The target is a DUF5666 domain-containing protein from Aurantimonadaceae.

Target sequence: MVAAAVLASASSALAVTVHNRDDVTRQVTFDKGAEEVMHPLEAGASVTESCPTRCAVRVAGRGHDFLAQDGDRLAIEGMVVVRDTDT

Starting minibinder: QPSAASLAEQRKFIRETEKEIKELEKELEEFEKEVKRNGSVDEEKAEYFLEKIQELLDALDNFQRKFGIPIPIRIEVRKLLRRLLRILKQ

In silico complex, binder last:
């Protein structure tokens, strides 16, 4: 919906959430093209980043890139980014 | 221990992927010029590039899963993706 795009611009509804399901801290990168935002994400912790176009989400060490967009709920499992189907 | 057939498969994948990366790089360069000229992004072309890069990322993931080795050309795919993301943010 076109009107939803304006409402979806509200940061809380469309951000990318990454939850670390590994039992160690993972270094998570949100590559936005012009900049990278990096988070040390502790075991069981979550982080939220705005990706109004798209972001490449990756975890240091494995090199797996996940092409994410606002609204995605993601998890880190075994150093890879997957869609998070659990709450 | 890799076999001769496994090594041939790995080399073929790398060769074909490098060729596709070079072709995409040229297309992306033209897309970037087009966006700068027009001041706007053609959504269909944006989706084309996103799909092509996603296919490359999937192929690299499958290769790493199958052979268990890192593949240096992933860095080149990341460069393409970063360039695309910069174009889309303009």
């Amino acid at each position: 919906m076109v009107a939803a795009a304006v409402l979806a611009s509200a940061s809380s509804a469309l951000a990318v959430t990454v939850h670390n399901r590994d039992d160690v801290t993972r270094q998570v990168t949100f590559d936005k093209g012009a900049e990278e935002v990096m988070h040390p994400l502790e075991a069981g912790a979550s982080v939220t980043e705005s990706c109004p176009t798209r972001c490449a989400v990756r975890v240091a060490g494995r090199g797996h890139d996940f092409l994410a967009q606002d609204g995605d709920r993601l998890a880190i499992e075994g150093m890879v980014v997957v869609r998070d189907t659990d709450t | 221990q890799p076999s001769a057939a496994s090594l041939a498969e790995q080399r073929k994948f790398i060769r074909e992927t490098e060729k596709e990366i070079k072709e995409l790089e040229k297309e992306l360069e033209e897309f970037e010029k087009e966006v700068k000229r027009n001041g706007s992004v053609d959504e269909e072309k944006a989706e084309y590039f996103l799909e092509k890069i996603q296919e490359l990322l999937d192929a690299l993931d499958n290769f790493q899963r199958k052979f268990g080795i890192p593949i240096p050309i992933r860095i080149e795919v990341r460069k393409l993706l970063r360039r695309l993301l910069r174009i889309l943010k303009q």

Every structure and binding effect described here is a computational prediction, not a measurement.

Q: Binder Asp61, in helix 2, rests against target His64 and hydrogen-bonds to it. Does p.Asp61Ser confer improved predicted recognition of the target?

A: No; predicted recognition is about the same. Serine keeps both contacts, suggesting that they need no negative charge. The starting design remains the parent sequence, the best so far, on which the next candidate is built.

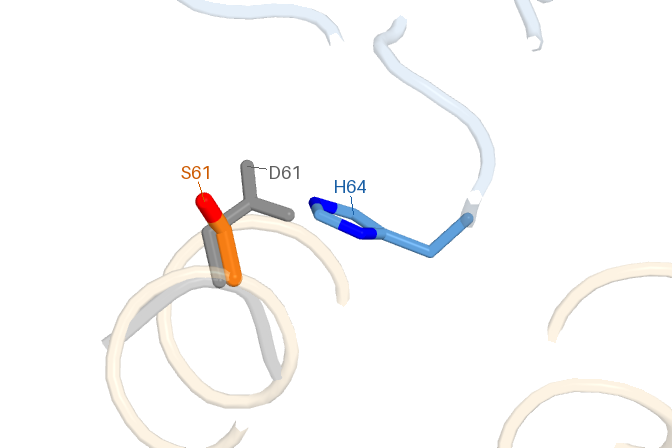
The p.Asp61Ser site, old binder overlaid on the new pose, with the old side chain gray, the new one orange and target His64 blue. Dashes in these pictures mark polar contacts in a single prediction; only those that persist from model to model count as bonds in the text.

Q: In binder helix 3, Arg74 hydrogen-bonds to the backbone of target Gly63, and Leu81 lies against target Ala56 and Leu67. Is p.Arg74Tyr/p.Leu81Asn likely to hurt the interaction?

A: Yes, it is predicted to hurt. No reliable bound structure emerges. Polar asparagine may suit that nonpolar patch poorly, but the two edits cannot be judged separately.

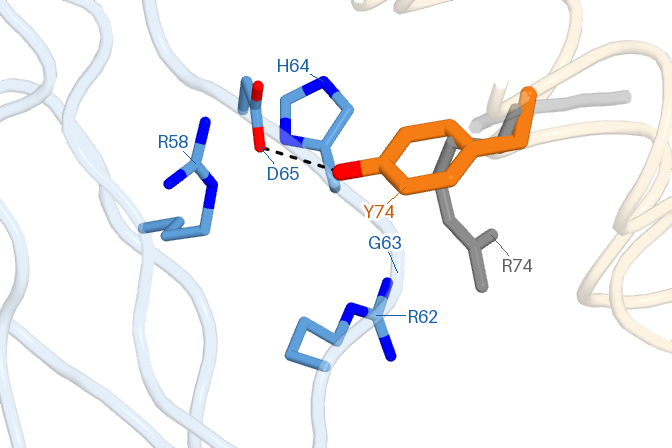
The p.Arg74Tyr site with target Arg58 and Arg62 through Asp65.

Q: Binder Leu85, in helix 3, sits against target Lys32, Gly33 and Arg54. Is the p.Leu85His candidate predicted to bind better than the parent sequence, worse, or the same?

A: Worse, by prediction, and its placement on the target is uncertain. A rigid, polar ring probably fits this surface less well than leucine does.

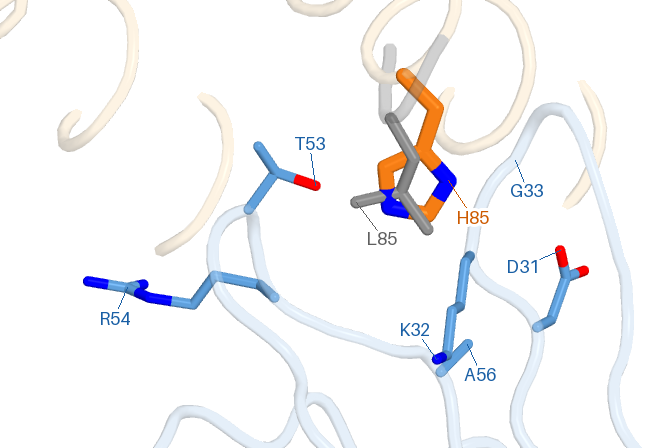
The p.Leu85His site, including target Lys32, Gly33 and Arg54.

Q: Binder Lys89, at the end of helix 3, only grazes target Lys32 and Thr53. Does p.Lys89Glu strengthen the binder's modelled hold?

A: No, predicted binding stays roughly where it was, and the edit is not kept. Glutamate brushes the same residues and target Ala34. Elsewhere, binder Asp61 trades its hydrogen bond to target His64 for a salt bridge with target Arg62. Position 89 seems too peripheral for its charge to matter much.

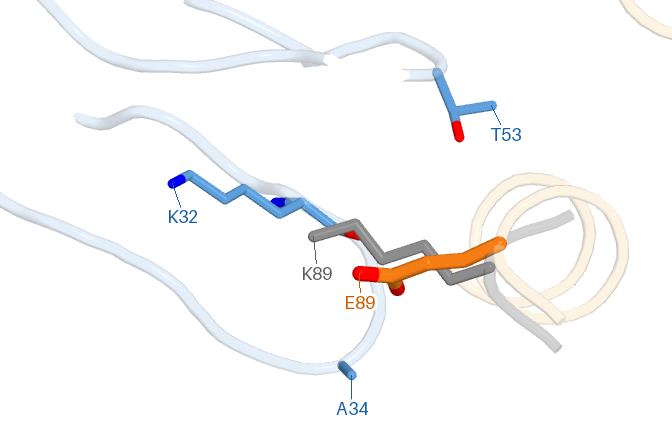
The p.Lys89Glu site with target Lys32, Ala34 and Thr53.

Q: Binder Leu57, in helix 2, leans on target Asp65. In helix 3, binder Arg78 forms a salt bridge with that aspartate, and binder Leu88 skims target Thr53. Does p.Leu57Tyr/p.Arg78Leu/p.Leu88Arg improve predicted recognition?

A: No, predicted recognition worsens greatly, leaving no dependable complex to inspect. Leucine at 78 cannot form the salt bridge, a plausible cost, though the other edits may contribute.

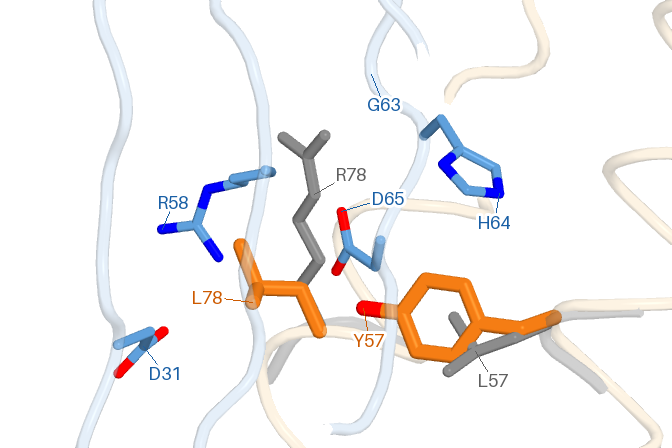
The p.Arg78Leu and p.Leu57Tyr sites, overlaid on the earlier design's pose, near target Arg58, His64 and Asp65.

Q: Binder Leu81 covers target Ala56 and Leu67, while binder Leu88 just reaches target Thr53. Is shortening both, with p.Leu81Val/p.Leu88Ala, likely to hurt the interaction?

A: Yes, the modelled interaction suffers, and the candidate cannot be placed with confidence. Trimming both leucines may remove too much nonpolar surface from helix 3 in this parent sequence.

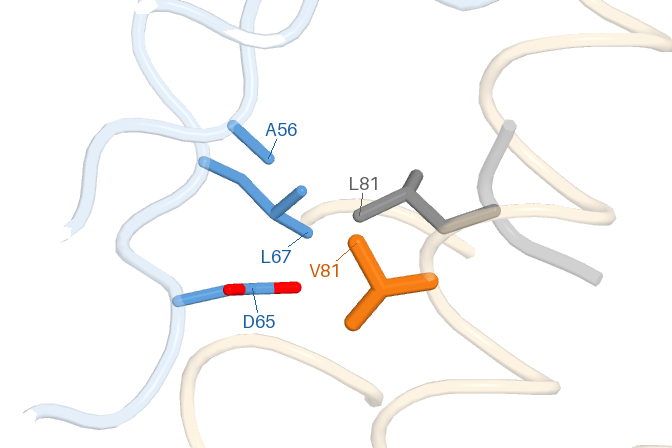
The p.Leu81Val site with target Ala56, Asp65 and Leu67.

Q: Binder Leu50, in helix 2, presses against target Arg54 and Leu67. Is p.Leu50Val better, worse, or the same for predicted binding?

A: Far better, by prediction, and it becomes the parent sequence. Valine keeps both partners. Binder Ile53 now meets target Leu67, and binder Gln54 hydrogen-bonds to the backbone of target Asp65 and Leu67, although binder Asp61 loses its hydrogen bond to target His64. The shorter side chain probably lets helix 2 settle more snugly, so that its neighbors make the gains.

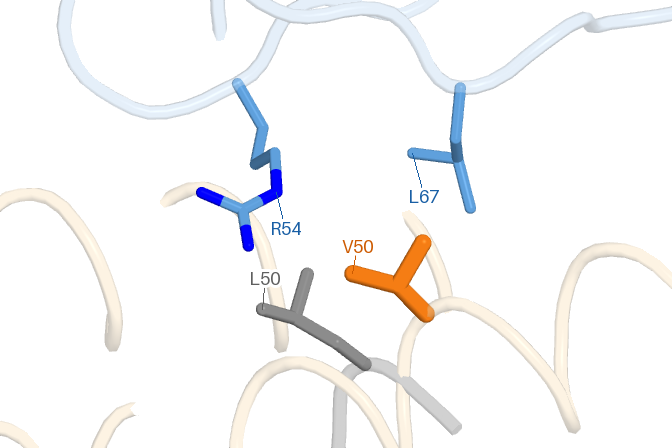
The p.Leu50Val site with target Arg54 and Leu67.

Q: Binder Asp61 now forms a salt bridge with target Arg62 and rests on target His64. Does p.Asp61Val strengthen the modelled hold?

A: No, predicted binding gets weaker. Valine touches target His64 and Val80, but the salt bridge goes, as do hydrogen bonds from binder Gln54 to target Asp65 and from binder Asp58 to target His64. A small branched side chain apparently offers too little packing to repay these losses.

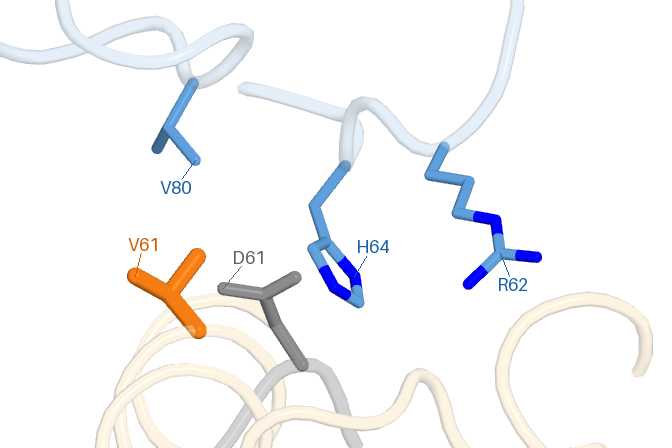
The p.Asp61Val site with target Arg62, His64 and Val80.

Q: Binder Leu60, in helix 2, has no lasting contact with the target, while binder Leu81 lies on target Ala56, Asp65 and Leu67. Does p.Leu60Gln/p.Leu81Val confer improved predicted recognition?

A: Yes, predicted recognition improves, and both edits carry forward. Binder Gln60 stays uninvolved and Val81 touches its partners only lightly, but binder Leu57 gains target Leu67 and binder Leu85 gains target Asp31. Binder Arg78 and Arg82 lose hydrogen bonds to the target backbone. The helices may sit better overall. The same valine appeared in an earlier losing candidate, so the accompanying residues seem to matter.

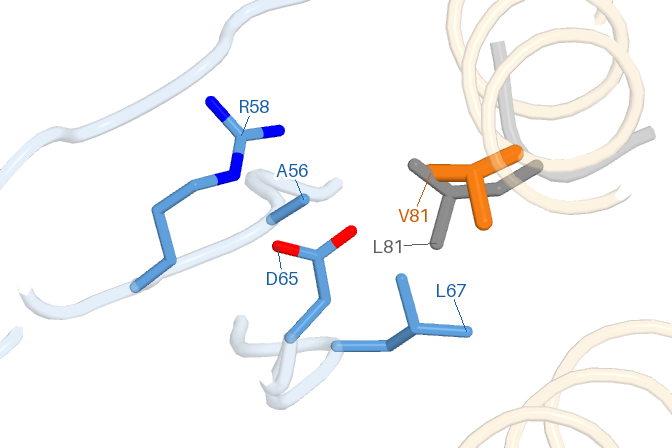
The p.Leu81Val site with target Ala56, Arg58, Asp65 and Leu67.

Q: Binder Val50 contacts target Arg54 and Leu67, binder Gln54 bonds to the target backbone, and binder Leu85 nestles among target Asp31 through Gly33, Arg54 and Cys55. Is p.Val50Gln/p.Gln54Glu/p.Leu85Val likely to hurt the interaction?

A: Yes, the predicted harm is large, and no trustworthy arrangement is found. Each edit is suspect: position 50 turns polar, 54 loses its side-chain hydrogen-bond donor, and 85 loses reach.

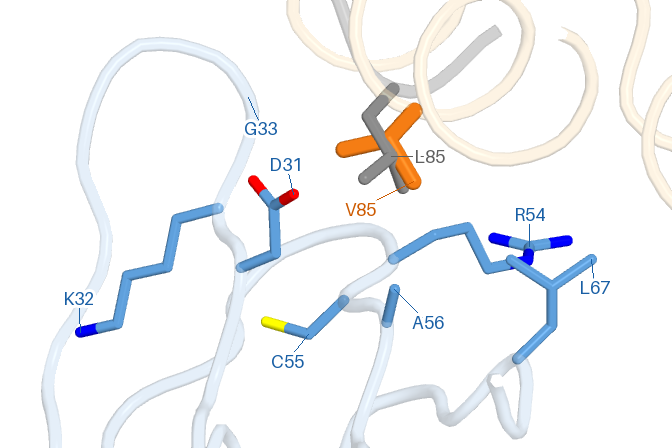
The p.Leu85Val site, including target Asp31, Lys32, Gly33, Arg54 and Cys55.

Q: Binder Asp61 pairs with target Arg62, which is also near the like charge of binder Arg65 in helix 2. Binder Arg78 pairs with target Asp65. Is p.Asp61Arg/p.Arg65Ile/p.Arg78Asn predicted to bind better, worse, or the same?

A: Far worse, as computed. Binder Arg61 lies on target Val80, binder Ile65 finds no stable partner, and binder Asn78 scarcely reaches target Asp65. Losing both salt bridges, along with contacts from binder Val50, Gln54 and Asp58, probably outweighs any relief from repulsion.

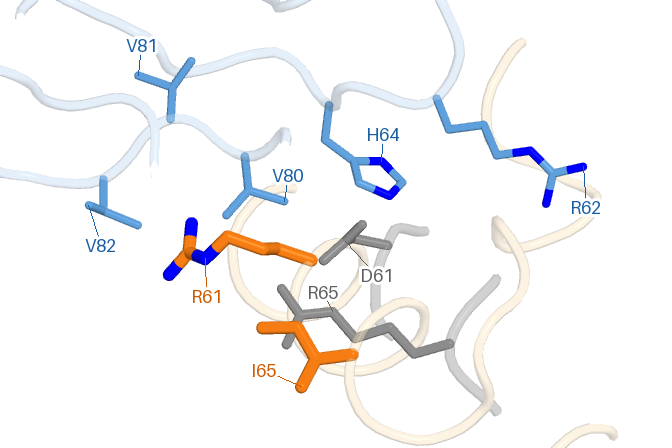
The p.Asp61Arg and p.Arg65Ile sites near target Arg62, His64 and Val80.

Q: Binder Gln54 bonds to the backbone of target Asp65 and Leu67, while binder Asp61 and Arg78 pair with target Arg62 and Asp65, respectively. Does p.Gln54Glu/p.Asp61Lys/p.Arg78Glu strengthen the modelled hold?

A: No, predicted binding gets much weaker. Those hydrogen bonds and salt bridges vanish, although binder Gln60, Lys61 and Gln64 all contact target His64. The reversed charges likely clash with those of their former partners.

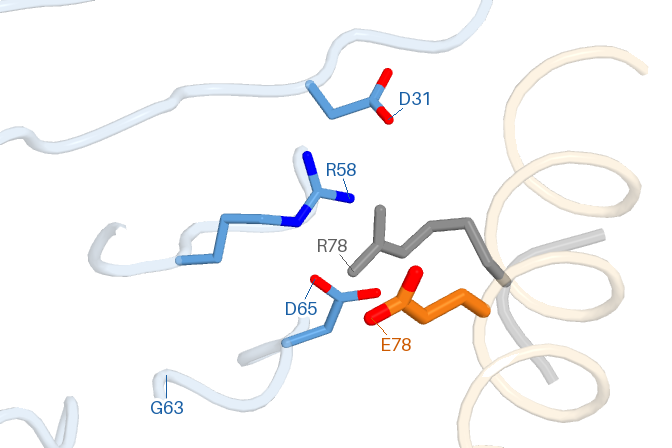
The p.Arg78Glu site with target Asp31, Arg58, Gly63 and Asp65.

Q: Binder Leu57 rests on target Asp65 and Leu67, binder Arg65 lies near target Arg62, and binder Leu88 now leans on target Arg54. Does p.Leu57Tyr/p.Arg65Met/p.Leu88Val improve predicted recognition?

A: No, predicted recognition worsens. The tyrosine hydrogen-bonds to target Asp65, while the methionine and valine make little contact. Binder Gln54 loses its bond to target Leu67, and binder Asp58 its bond to target His64. The bulky ring may make its new bonds at the expense of existing ones, though it is not tested alone.

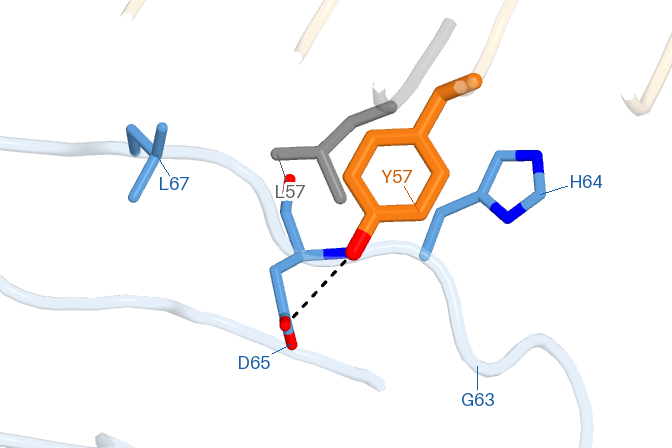
The p.Leu57Tyr site with target Gly63, His64, Asp65 and Leu67.

Q: In binder helix 3, Arg78 lies along target Arg58 and bridges to target Asp65, while Arg82 bridges to target Asp31 and Glu36. Is p.Arg78Lys/p.Arg82Val likely to hurt the interaction?

A: Yes, a weaker interaction is predicted. Lysine remains near the positive target Arg58 without a salt bridge, and valine makes no persistent contact. Leaving the target's acids unpaired is the likely cost.

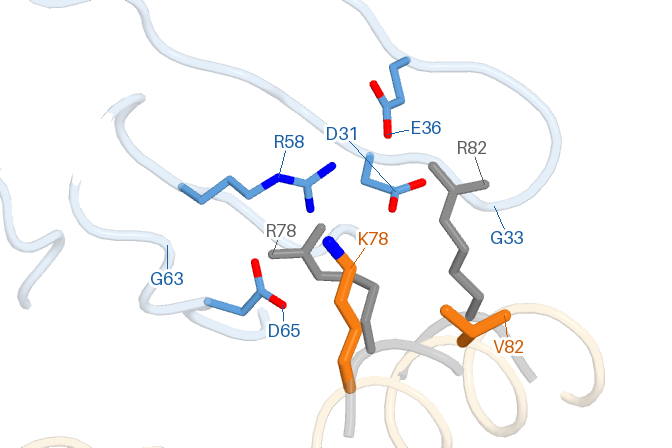
The p.Arg78Lys and p.Arg82Val sites near target Asp31, Glu36, Arg58 and Asp65.

Q: Binder Asp58, in helix 2, hydrogen-bonds to target His64, and binder Arg82 pairs with target Asp31 and Glu36. Is p.Asp58Glu/p.Arg82Lys better, worse, or the same for predicted binding?

A: Far worse in the prediction, despite preserving both charges. Lysine keeps the salt bridges but sits near target Arg58, and glutamate loses the histidine. Binder Val50 also slips off target Leu67, and binder Gln54 loses its bond to target Asp65. Side-chain length and shape appear to matter beyond charge.

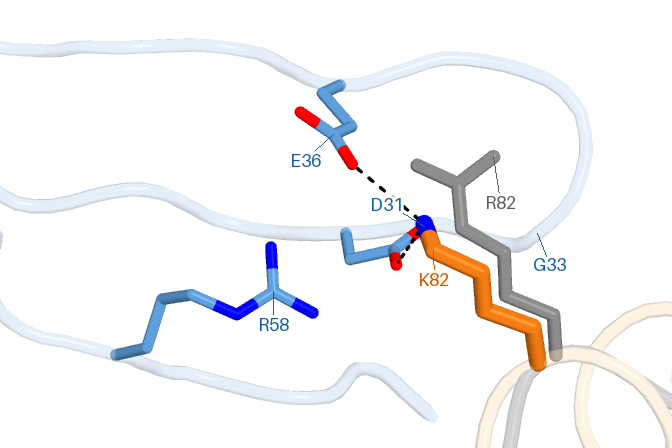
The p.Arg82Lys site with target Asp31, Gly33, Glu36 and Arg58.

Q: Along binder helix 2, Ile53 contacts target Leu67, Asp61 engages target Arg62 and His64, and Gln64 grazes target Arg62. Does p.Ile53Leu/p.Asp61Tyr/p.Gln64Asp strengthen the modelled hold?

A: Yes, predicted binding strengthens, and this candidate becomes the parent sequence. Binder Tyr61 gives up the salt bridge and lies against target His64 and Val80, while binder Leu53 and Asp64 touch little or nothing. Binder Arg82 regains a backbone hydrogen bond to target Gly33, and binder Lys89 pairs with target Glu35. The broad ring may cover its patch better than valine does, but the credit cannot be divided among the edits.

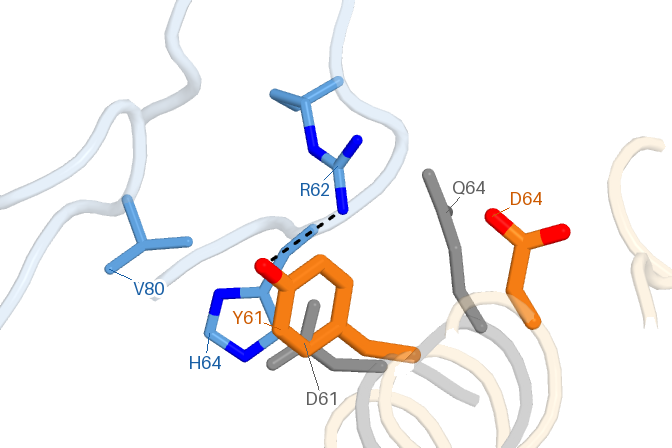
The p.Asp61Tyr and p.Gln64Asp sites with target Arg62, His64 and Val80.

Q: Binder Lys19, in helix 1, and Ile69, in a loop, make no sustained target contact. Does p.Lys19Ala/p.Ile69Leu improve predicted recognition?

A: No; predicted recognition is essentially unaffected, and the parent sequence stays. Neither new residue engages the target, which probably explains the result.

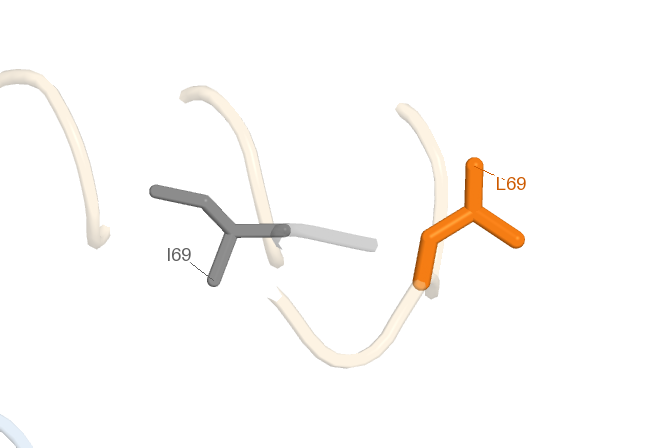
The p.Ile69Leu site, old binder overlaid on the new pose, with no target residue close enough to draw.

Q: Binder Lys89 now forms a salt bridge with target Glu35. Is p.Lys89Ile likely to hurt the interaction?

A: No, the predicted interaction stays about the same, and the edit is not adopted. Isoleucine exchanges the salt bridge for contact with target Thr53, again suggesting a tolerant position at the rim.

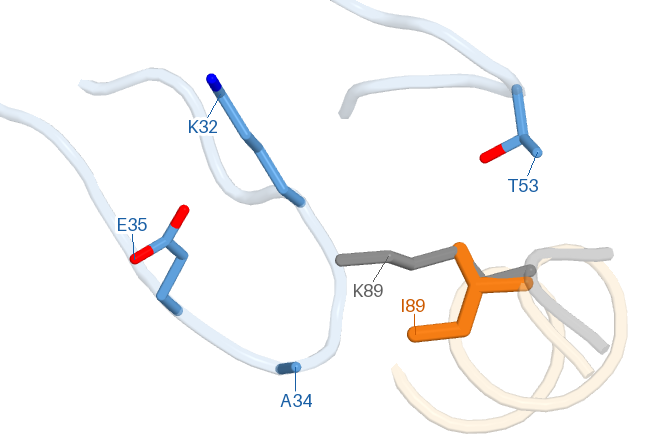
The p.Lys89Ile site with target Lys32, Ala34, Glu35 and Thr53.

Q: In binder helix 2, Glu47 bridges to target Arg54, Asp58 bonds to target His64, and Tyr61 covers target His64 and Val80. Is p.Glu47Leu/p.Asp58Glu/p.Tyr61Thr predicted to bind better, worse, or the same?

A: Worse, as modelled. All three positions lose most or all of their contact, and binder Val50 and Gln54 lose some of theirs. New contacts, including binder Asp64 with target His64 and binder Pro70 with target Arg62, apparently fail to compensate.

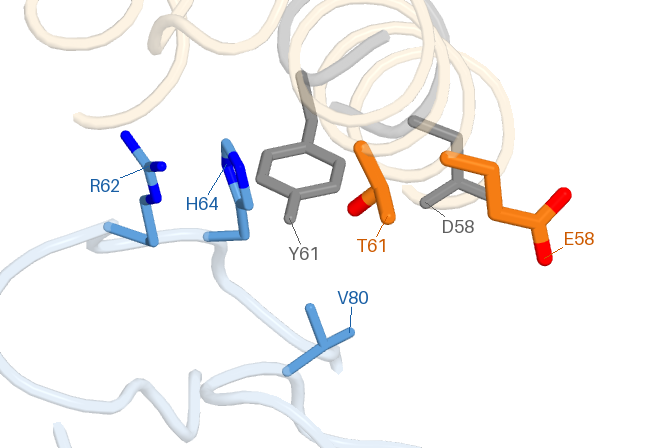
The p.Tyr61Thr and p.Asp58Glu sites with target Arg62, His64 and Val80.

The best design overall carries p.Leu50Val/p.Ile53Leu/p.Leu60Gln/p.Asp61Tyr/p.Gln64Asp/p.Leu81Val. It is predicted to bind far better than the starting design, with a confidently modelled interface.

Final minibinder: QPSAASLAEQRKFIRETEKEIKELEKELEEFEKEVKRNGSVDEEKAEYFVEKLQELLDAQYNFDRKFGIPIPIRIEVRKLVRRLLRILKQ

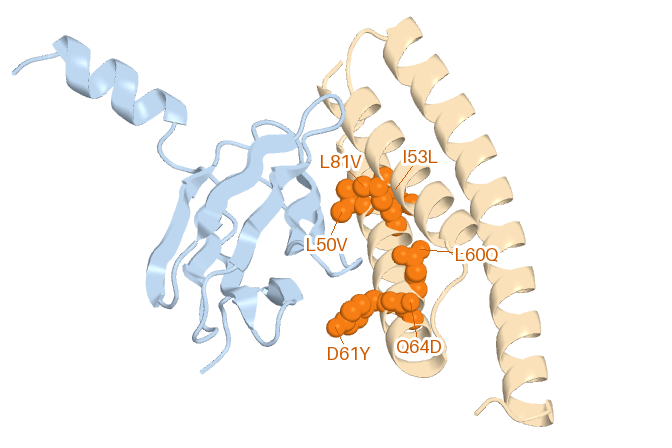
The whole final complex, with the target pale blue, the binder pale orange and side chains that differ from the start as orange spheres.

In binder helix 2, the predictions favor a compact nonpolar residue at 50 against target Arg54 and Leu67; valine there is the only gain traced to a single edit. They also favor an amide at 54 for the target backbone, leucine at 57, and a short aspartate at 58 for target His64. Grouped edits point, less certainly, to an aromatic ring at 61 over target His64 and Val80, and an acid at 47 for target Arg54.

In binder helix 3, the predictions favor arginines at 78 and 82, facing target Asp65, Asp31 and Glu36, and leucine at 85 against the loop around target Gly33. Valine can serve at 81 in a suitable setting, and 89 tolerates varied chemistry. They disfavor removing or reversing the charges that meet those target acids, putting histidine at 85, and assuming that a swap is safe because it preserves charge. Every candidate seen to break the hydrogen bonds of binder Gln54 and Asp58 is predicted to bind worse, even when it gains contacts elsewhere.